The target is a nucleotidyltransferase family protein from unclassified Candidatus Omnitrophota.

Target sequence: MAKSVRPVYDPYADLIAGLNKAHVDYVVVGMSGINYYASSARDIFGTQDLDLFLRPTLANVVKTFRVFQSLGYEMSIEGRAVEEKDVREILRRKRTILAVNPDGITFKCWFSVSGFSFRQLAADASVFKAGDVLIRVGKLRKLLASKKEAGRPKDKLFLNRYEILLKEKMKNDMGF

Starting minibinder sequence: SKKVIKEAEKALKRFQKQLGKALEEALEDLKESGGNSEELKELIESFLYSFTMLMQNFIAKIKEIFEEALKQ

A model of the two together, with the target as the first chain:
């Protein structure tokens, strides 16, 4: 079993530690989630944010807002600031939240992910470490399947480039 | 043009700050290591992971800034 190399510094780790301490239900998804599976630095894809899939309940998202705000993040939707009082409407409409801190560290919070419910991704999420921080990430196969289901041009380009890697991962994963 | 330069400078400063934190963590890990070649190799690979991640994020941000400016 090849060991994935871990970053010596993960700029997202402090926020995720806060989520863990507050018992927020989340799973890292998207390209940022796929990057946690990279076996070397060469396999990392550039991304502007970390994608968090949040359990879509009022209590969970309120906790999430409080963690972000306690660490200095500004929460917005399409450029407009949002606050804890807006969470009920945000959930009703499944609006994607952008969270940015003064250093430019950015999270994108999702309440739906193509092809999977929160429970489906969370049930067997992988755990990675950044220092002492545990990070829950959706299974690679599910993250790739979600990109295929979404079918966006950037997703198609990504999937085309790594078709060989995907096939090798599927062969290796069949044994479990 | 002034907006593009200002946004690019902000992105550069954020990258430099994050890279500084990665180097600080790598130096701290080096102080705690036994200094053998395997531990040093793992440290180098761990730092290169962070550096590559930060660099690629910076490049993606620069591309976004320039693409937005071209829509003007």
């Amino acid at each position: 079993m090849a060991k994935s190399v871990r970053p010596v510094y993960d700029p997202y780790a402090d926020l995720i530690a806060g989520l863990n301490k507050a018992h927020v239900d989340y799973v890292v998804v998207g390209m940022s989630g796929i990057n946690y599976y990279a076996s070397s630095a060469r396999d990392i894809f550039g991304t502007q944010d970390l994608d968090l899939f949040l359990r879509p309940t009022l209590a969970n998202v309120v906790k999430t807002f409080r963690v972000f705000q306690s660490l200095g993040y500004e929460m917005s939707i399409e450029g407009r600031a949002v606050e804890e009082k807006d969470v009920r409407e945000i959930l009703r409409r499944k609006r994607t939240i952008l969270a940015v801190n003064p250093d430019g560290i950015t999270f994108k919070c999702w309440f739906s992910v193509s092809g999977f419910s929160f429970r489906q991704l969370a049930a067997d999420a992988s755990v990675f470490k950044a220092g002492d921080v545990l990070i829950r990430v959706g299974k690679l196969r599910k993250l790739l399947a979600s990109k295929k289901e979404a079918g966006r041009p950037k997703d198609k380009l990504f999937l085309n480039r790594y078709e060989i890697l995907l096939k090798e991962k599927m062969k290796n994963d069949m044994g479990f | 043009s002034k907006k593009v330069i200002k946004e690019a400078e902000k992105a550069l400063k954020r990258f430099q700050k994050q890279l500084g934190k990665a180097l600080e963590e790598a130096l701290e890990d080096l102080k705690e290591s036994g200094g053998n070649s395997e531990e040093l190799k793992e440290l180098i690979e761990s730092f290169l992971y962070s550096f590559t991640m930060l660099m690629q994020n910076f490049i993606a941000k620069i591309k976004e800034i320039f693409e937005e400016a071209l829509k003007q």

All structures and binding outcomes here were computed, and none was measured.

The first mutant was S50T, on the binder's second helix, where the serine hydrogen-bonded to the backbone of target V8 and Y9. For binding to the target, S50T was predicted to be harmful, so the starting design remained the incumbent. The mutant could not be placed reliably on the target. Threonine keeps the hydroxyl but adds a methyl branch, which may have been awkward so close to the target's main chain.

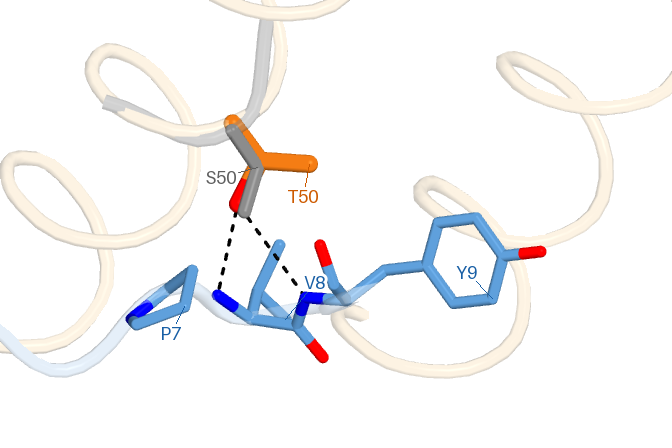
Binder mutation S50T beside target P7, V8 and Y9, with the old side chain in gray, the new one in orange and the target's residues in blue. Each close-up shows one of several predicted models, with close polar atoms joined by dashes; the description keeps to bonds found in a majority of the models.

Y49Q/Q56N changed the same helix. Binder Y49 had rested against target V5, P7 and I44 and hydrogen-bonded to the N35 backbone, while binder Q56 bonded to the backbone of target I44 and G46. In the model, the pair seemed inconsequential for binding, and it was not kept. Q49 bonded to the target's V5 backbone and touched P7, A41 and I44, and N56 retained the bond to I44. The new contacts may have roughly made up for the lost ones.

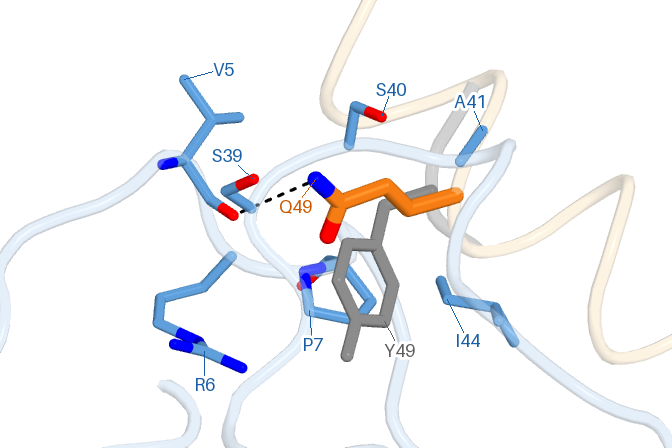
Y49Q on the binder, with target V5, P7, A41 and I44 among the surrounding residues.

R14H, on the first helix, replaced an arginine that lay against target D103 and G104. With this mutation, the binder was predicted to hold the target more tightly, and the mutant became the incumbent. H14 kept those contacts and added a hydrogen bond to the target's P102 backbone. Binder Q18 also gained a bond to the backbone of target D103, while binder Q56 lost its bond to I44. A shorter side chain may simply have settled against this turn more easily than arginine.

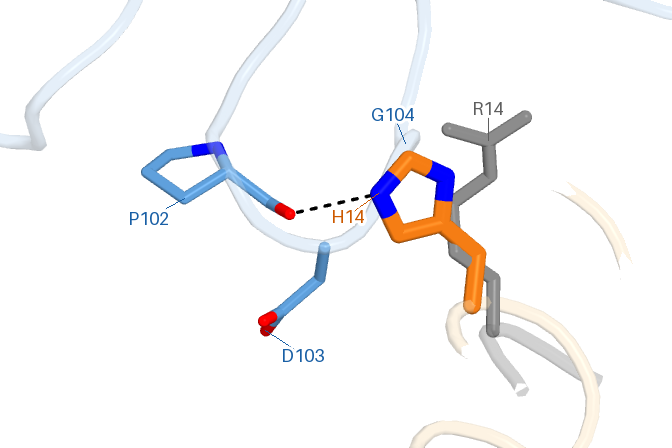
R14H on the binder, next to target P102, D103 and G104.

Q18H/S46G/Y49L involved both helices. In the incumbent, Q18 bonded to the backbone of target D103, and S46 bonded to the backbone of target R6 and V8 while also resting on V8. Y49 covered target V5, P7, S40, A41 and I44 and bonded to the N35 backbone. For predicted binding, the combination was highly beneficial, and all three mutations were carried forward.

H18 kept the D103 bond, added one to target Y9, and nestled against Y9 and I105. G46 retained the main-chain bond to target V8, and L49 contacted target V5, R6, P7, S40 and I44. Plausibly, histidine supplied a ring that could both pack and hydrogen-bond, glycine made room for the target's loop, and leucine suited a largely nonpolar patch. Since they arrived together, none can be given the credit alone.

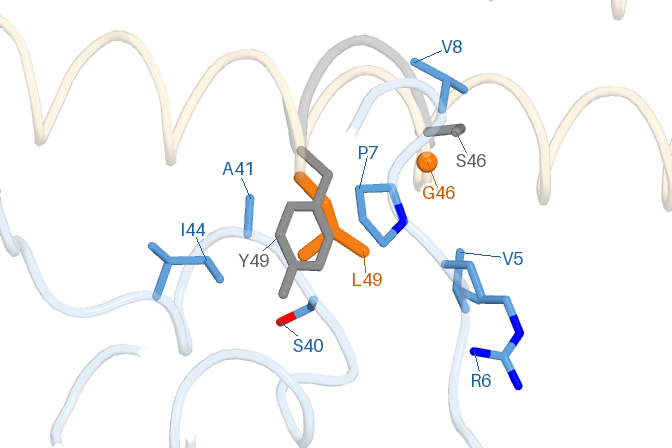
Binder mutations Y49L and S46G, with target V5 through V8, S40, A41 and I44.

S50T was then tried in this new background, where the serine still bonded to the backbone of target V8 and Y9. Placed in the incumbent, it appeared unfavorable to modelled binding and was dropped. T50 kept the hydrogen bonds and even added packing against those residues, but binder E45 lost its contacts with target S40 and A41, and binder L49 lost S40. The extra methyl may have nudged the helix out of its preferred position.

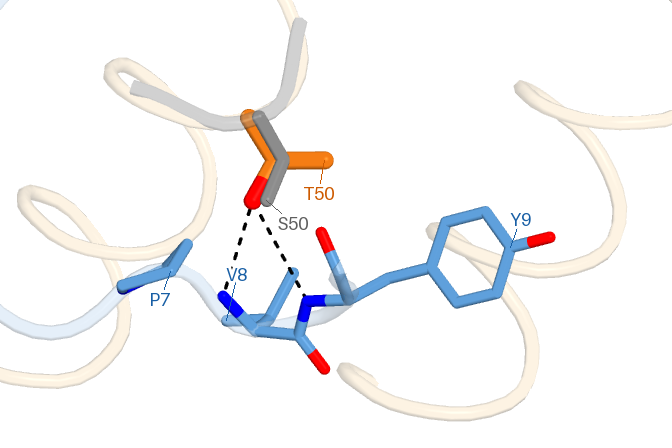
S50T on the binder, facing target P7, V8 and Y9.

E25D shortened a first-helix glutamate that leaned on target V8 and Y9. This mutant was predicted to bind much like the incumbent, which stayed in place. D25 only grazed those residues, suggesting that the glutamate's contact there had contributed little.

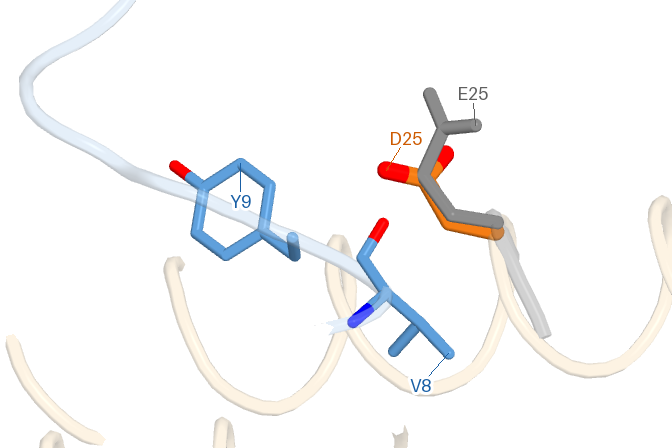
E25D on the binder, alongside target V8 and Y9.

H14E replaced the histidine that bonded to the target's P102 backbone and touched D103 and G104. For computed binding, the mutation was inconsequential, and H14 was retained. E14 still touched D103 and G104 but made no bond to P102, while binder K61 gained one to the backbone of target G104. The P102 bond therefore looked dispensable, and the earlier gain at this position may have owed more to removing arginine.

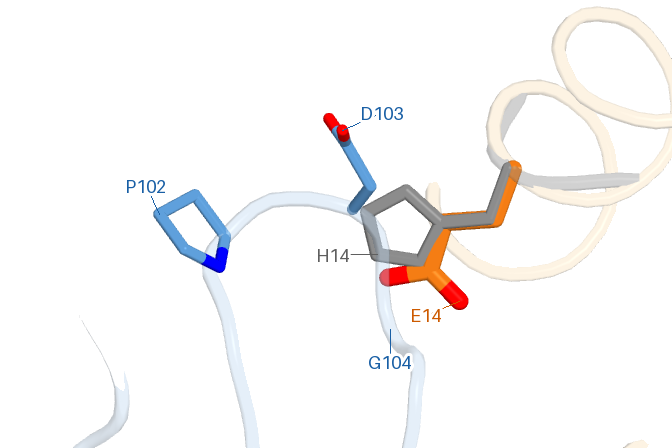
H14E on the binder, with target P102, D103 and G104.

H14T/S50W changed that same histidine, by target P102 to G104, along with the serine bonded to the backbone of target V8 and Y9. In the prediction, the pair seemed strongly unfavorable to binding, and it was discarded. No dependable arrangement of the complex emerged. Tryptophan was the likelier culprit, since it put a bulky ring where a small hydroxyl had met the target's backbone, but neither mutation was tested alone.

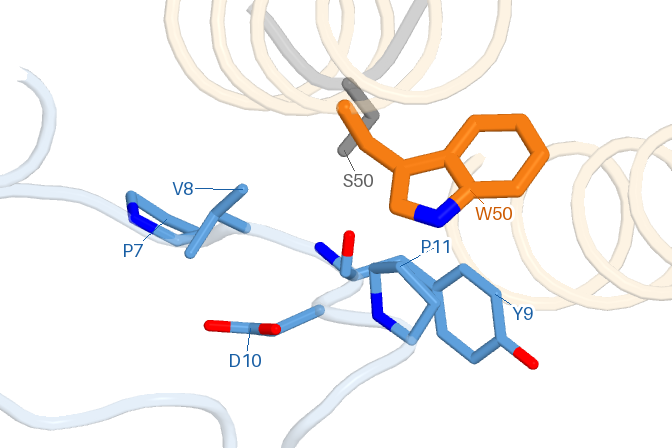
S50W on the binder, with the target stretch from P7 to P11.

L48M altered a second-helix leucine that only brushed target A41. The mutant was expected to bind about as well as the incumbent and was not adopted. Methionine made the same glancing contact, so this was probably an exchange of similar nonpolar side chains at the margin of the interface.

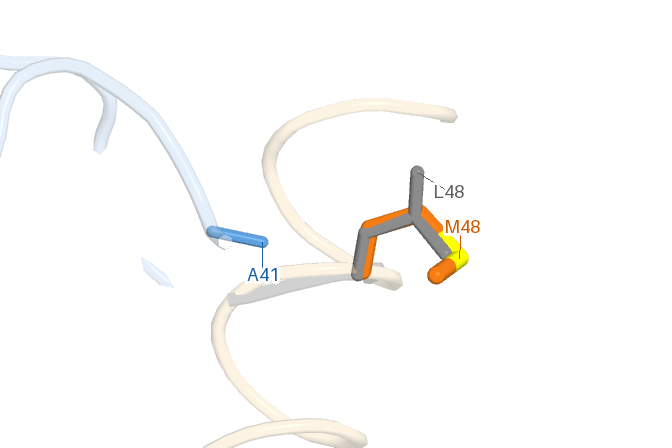
L48M on the binder, near target A41.

S50D put a carboxylate in place of the hydroxyl that bonded to the backbone of target V8 and Y9. For binding to the target, it was predicted to be very harmful, and serine stayed. The model gave no trustworthy placement from which to read contacts. Aspartate is costly to bury and normally cannot donate a hydrogen bond through its side chain, either of which could have mattered here.

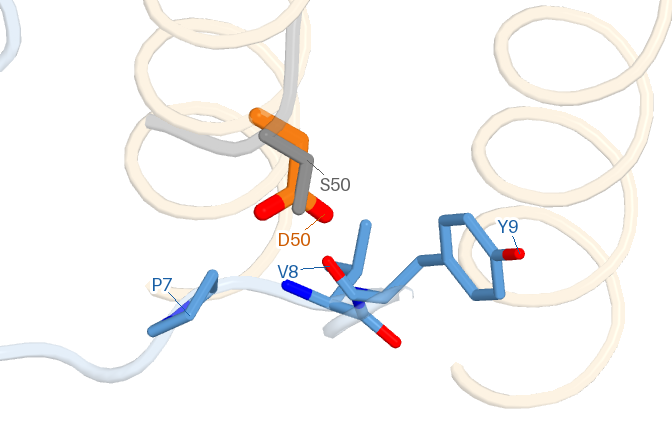
The binder's S50D mutant laid onto the earlier design's pose, with target P7, V8 and Y9.

T52A/E64D trimmed two second-helix residues. T52 had sat against target I44, whereas E64 scarcely reached target Q48. Placed in the incumbent, the pair appeared favorable to predicted binding, and both mutations were kept. A52 touched target A41 as well as I44, and D64 remained peripheral. Binder M53 picked up target P7, and binder K61 reached target Q48 and bonded to the G104 backbone, although binder E45 lost target S40 and A41. Alanine may have allowed a closer fit, but its effect was not separated from that of E64D.

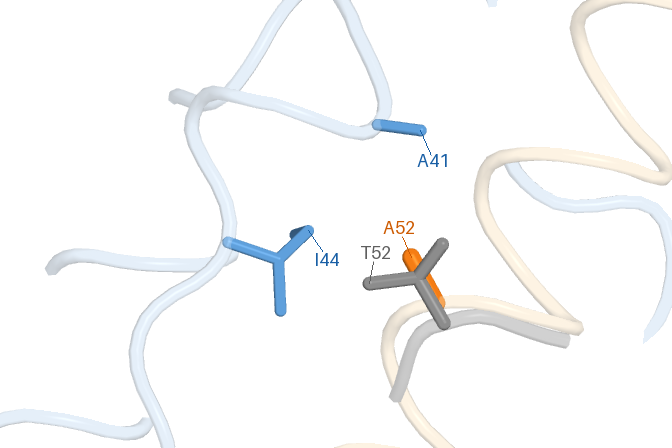
T52A on the binder, opposite target A41 and I44.

S50T came up again in the updated incumbent, whose serine made the same backbone bonds to target V8 and Y9. The mutant was predicted to bind more loosely and was set aside. T50 again preserved the bonds and added packing, and the only loss was the contact between binder E25 and target V8. Those contacts did not explain the result, though its recurrence in three backgrounds suggested a site intolerant of the added branch.

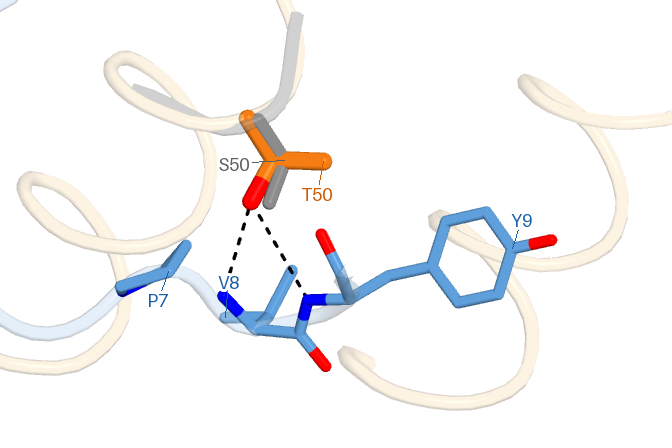
S50T on the binder, shown with target P7, V8 and Y9.

L49S/A52L moved bulk along the second helix. L49 had spanned target V5, R6, P7, S40 and I44, and A52 had met target A41 and I44. For modelled binding, the pair was severely harmful, and the incumbent stood. S49 touched target V5, P7 and A41, while L52 touched only A41. Neither reached target I44, and binder Q56 lost it too. Serine may have left the nonpolar patch poorly covered, leucine may have propped the helix away, or both.

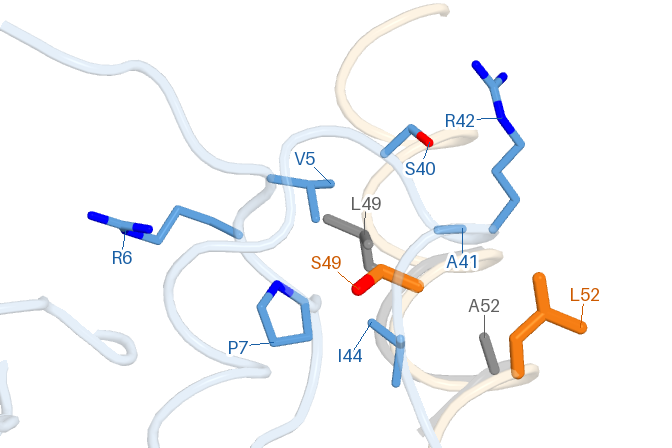
Binder mutations L49S and A52L, with target residues including V5, P7, A41 and I44.

In E25K/L40I/M53R, the original E25 had touched target V8, L40 had no consistent target contact, and M53 had lain against target P7 and I44. Together, the mutations seemed inconsequential for predicted binding, and none was carried forward. K25 still touched V8, and I40 stayed out of the interface. R53 kept methionine's contacts, reached target Y36 and formed a salt bridge with target D10. The cost of stripping water from those charges may have offset the bridge, though the accompanying mutations clouded that reading.

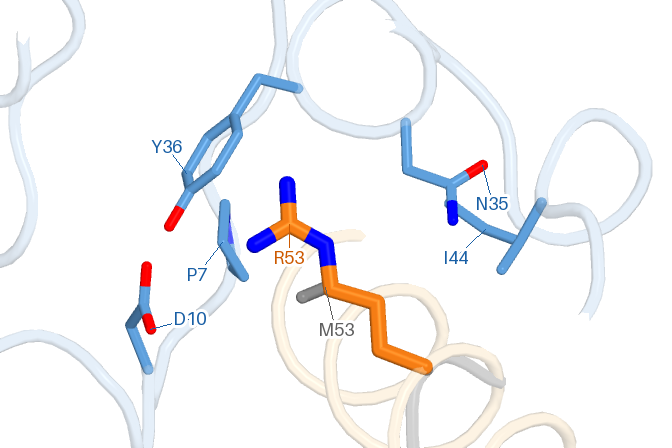
M53R on the binder, among target P7, D10, N35, Y36 and I44.

L49Q/S50R/L54V changed the leucine covering target V5, R6, P7, S40 and I44, the serine bonded to target V8 and Y9, and a leucine that just skimmed target Y9 and P11. This mutant was predicted to bind far more loosely and was rejected. Its position on the target was too uncertain to interpret. Since Q49 had been tolerated in an earlier pair and L54 was peripheral, the long, charged arginine at position 50 was the main suspect, although it was not isolated.

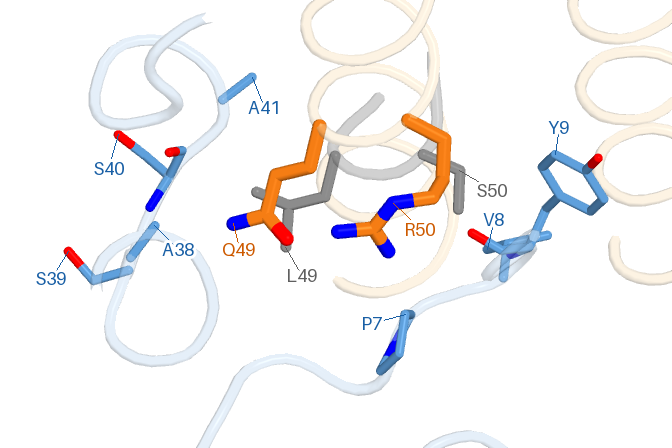
Binder mutations L49Q and S50R, with target P7 to Y9 and A38 to A41.

The best design overall was R14H/Q18H/S46G/Y49L/T52A/E64D. It was predicted to bind far better than the starting design, with a confidently modelled interface.

Final sequence: SKKVIKEAEKALKHFQKHLGKALEEALEDLKESGGNSEELKELIEGFLLSFAMLMQNFIAKIKDIFEEALKQ

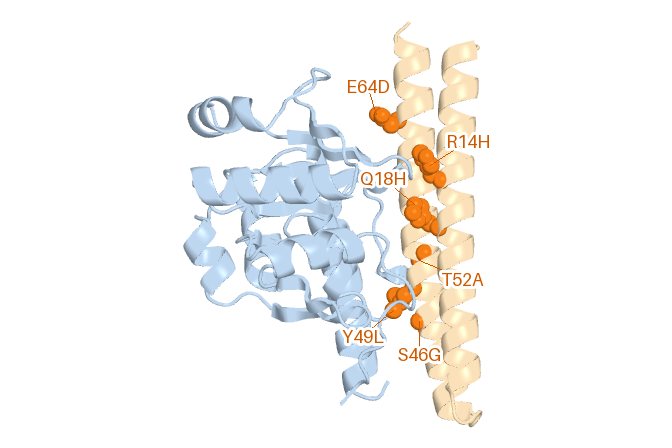
The whole final complex, with the target in pale blue, the binder in pale orange and the side chains that differ from the start as orange spheres.

For this target, the predictions favor a binder that fits closely against the target loop from V5 to Y9. On the second helix, that means serine at 50 to hydrogen-bond to the loop's backbone, glycine at 46 beside target V8, leucine at 49 over target V5, P7 and I44, and a small residue such as alanine at 52. On the first helix, they favor histidine at 18, by target Y9, D103 and I105, and histidine or glutamate over arginine at 14. The preferences at binder positions 18, 46, 49 and 52 rest on combined mutations. Binder K17 adds a salt bridge to target D103, and binder Q56, N57 and K61 line the target loop from G46 to Q48.

Binder positions 25, 40, 48 and 53 look more forgiving. The predictions argue against pairing a small polar residue at 49 with a bulky one at 52 and, most consistently, against a branched, bulky or charged replacement for S50.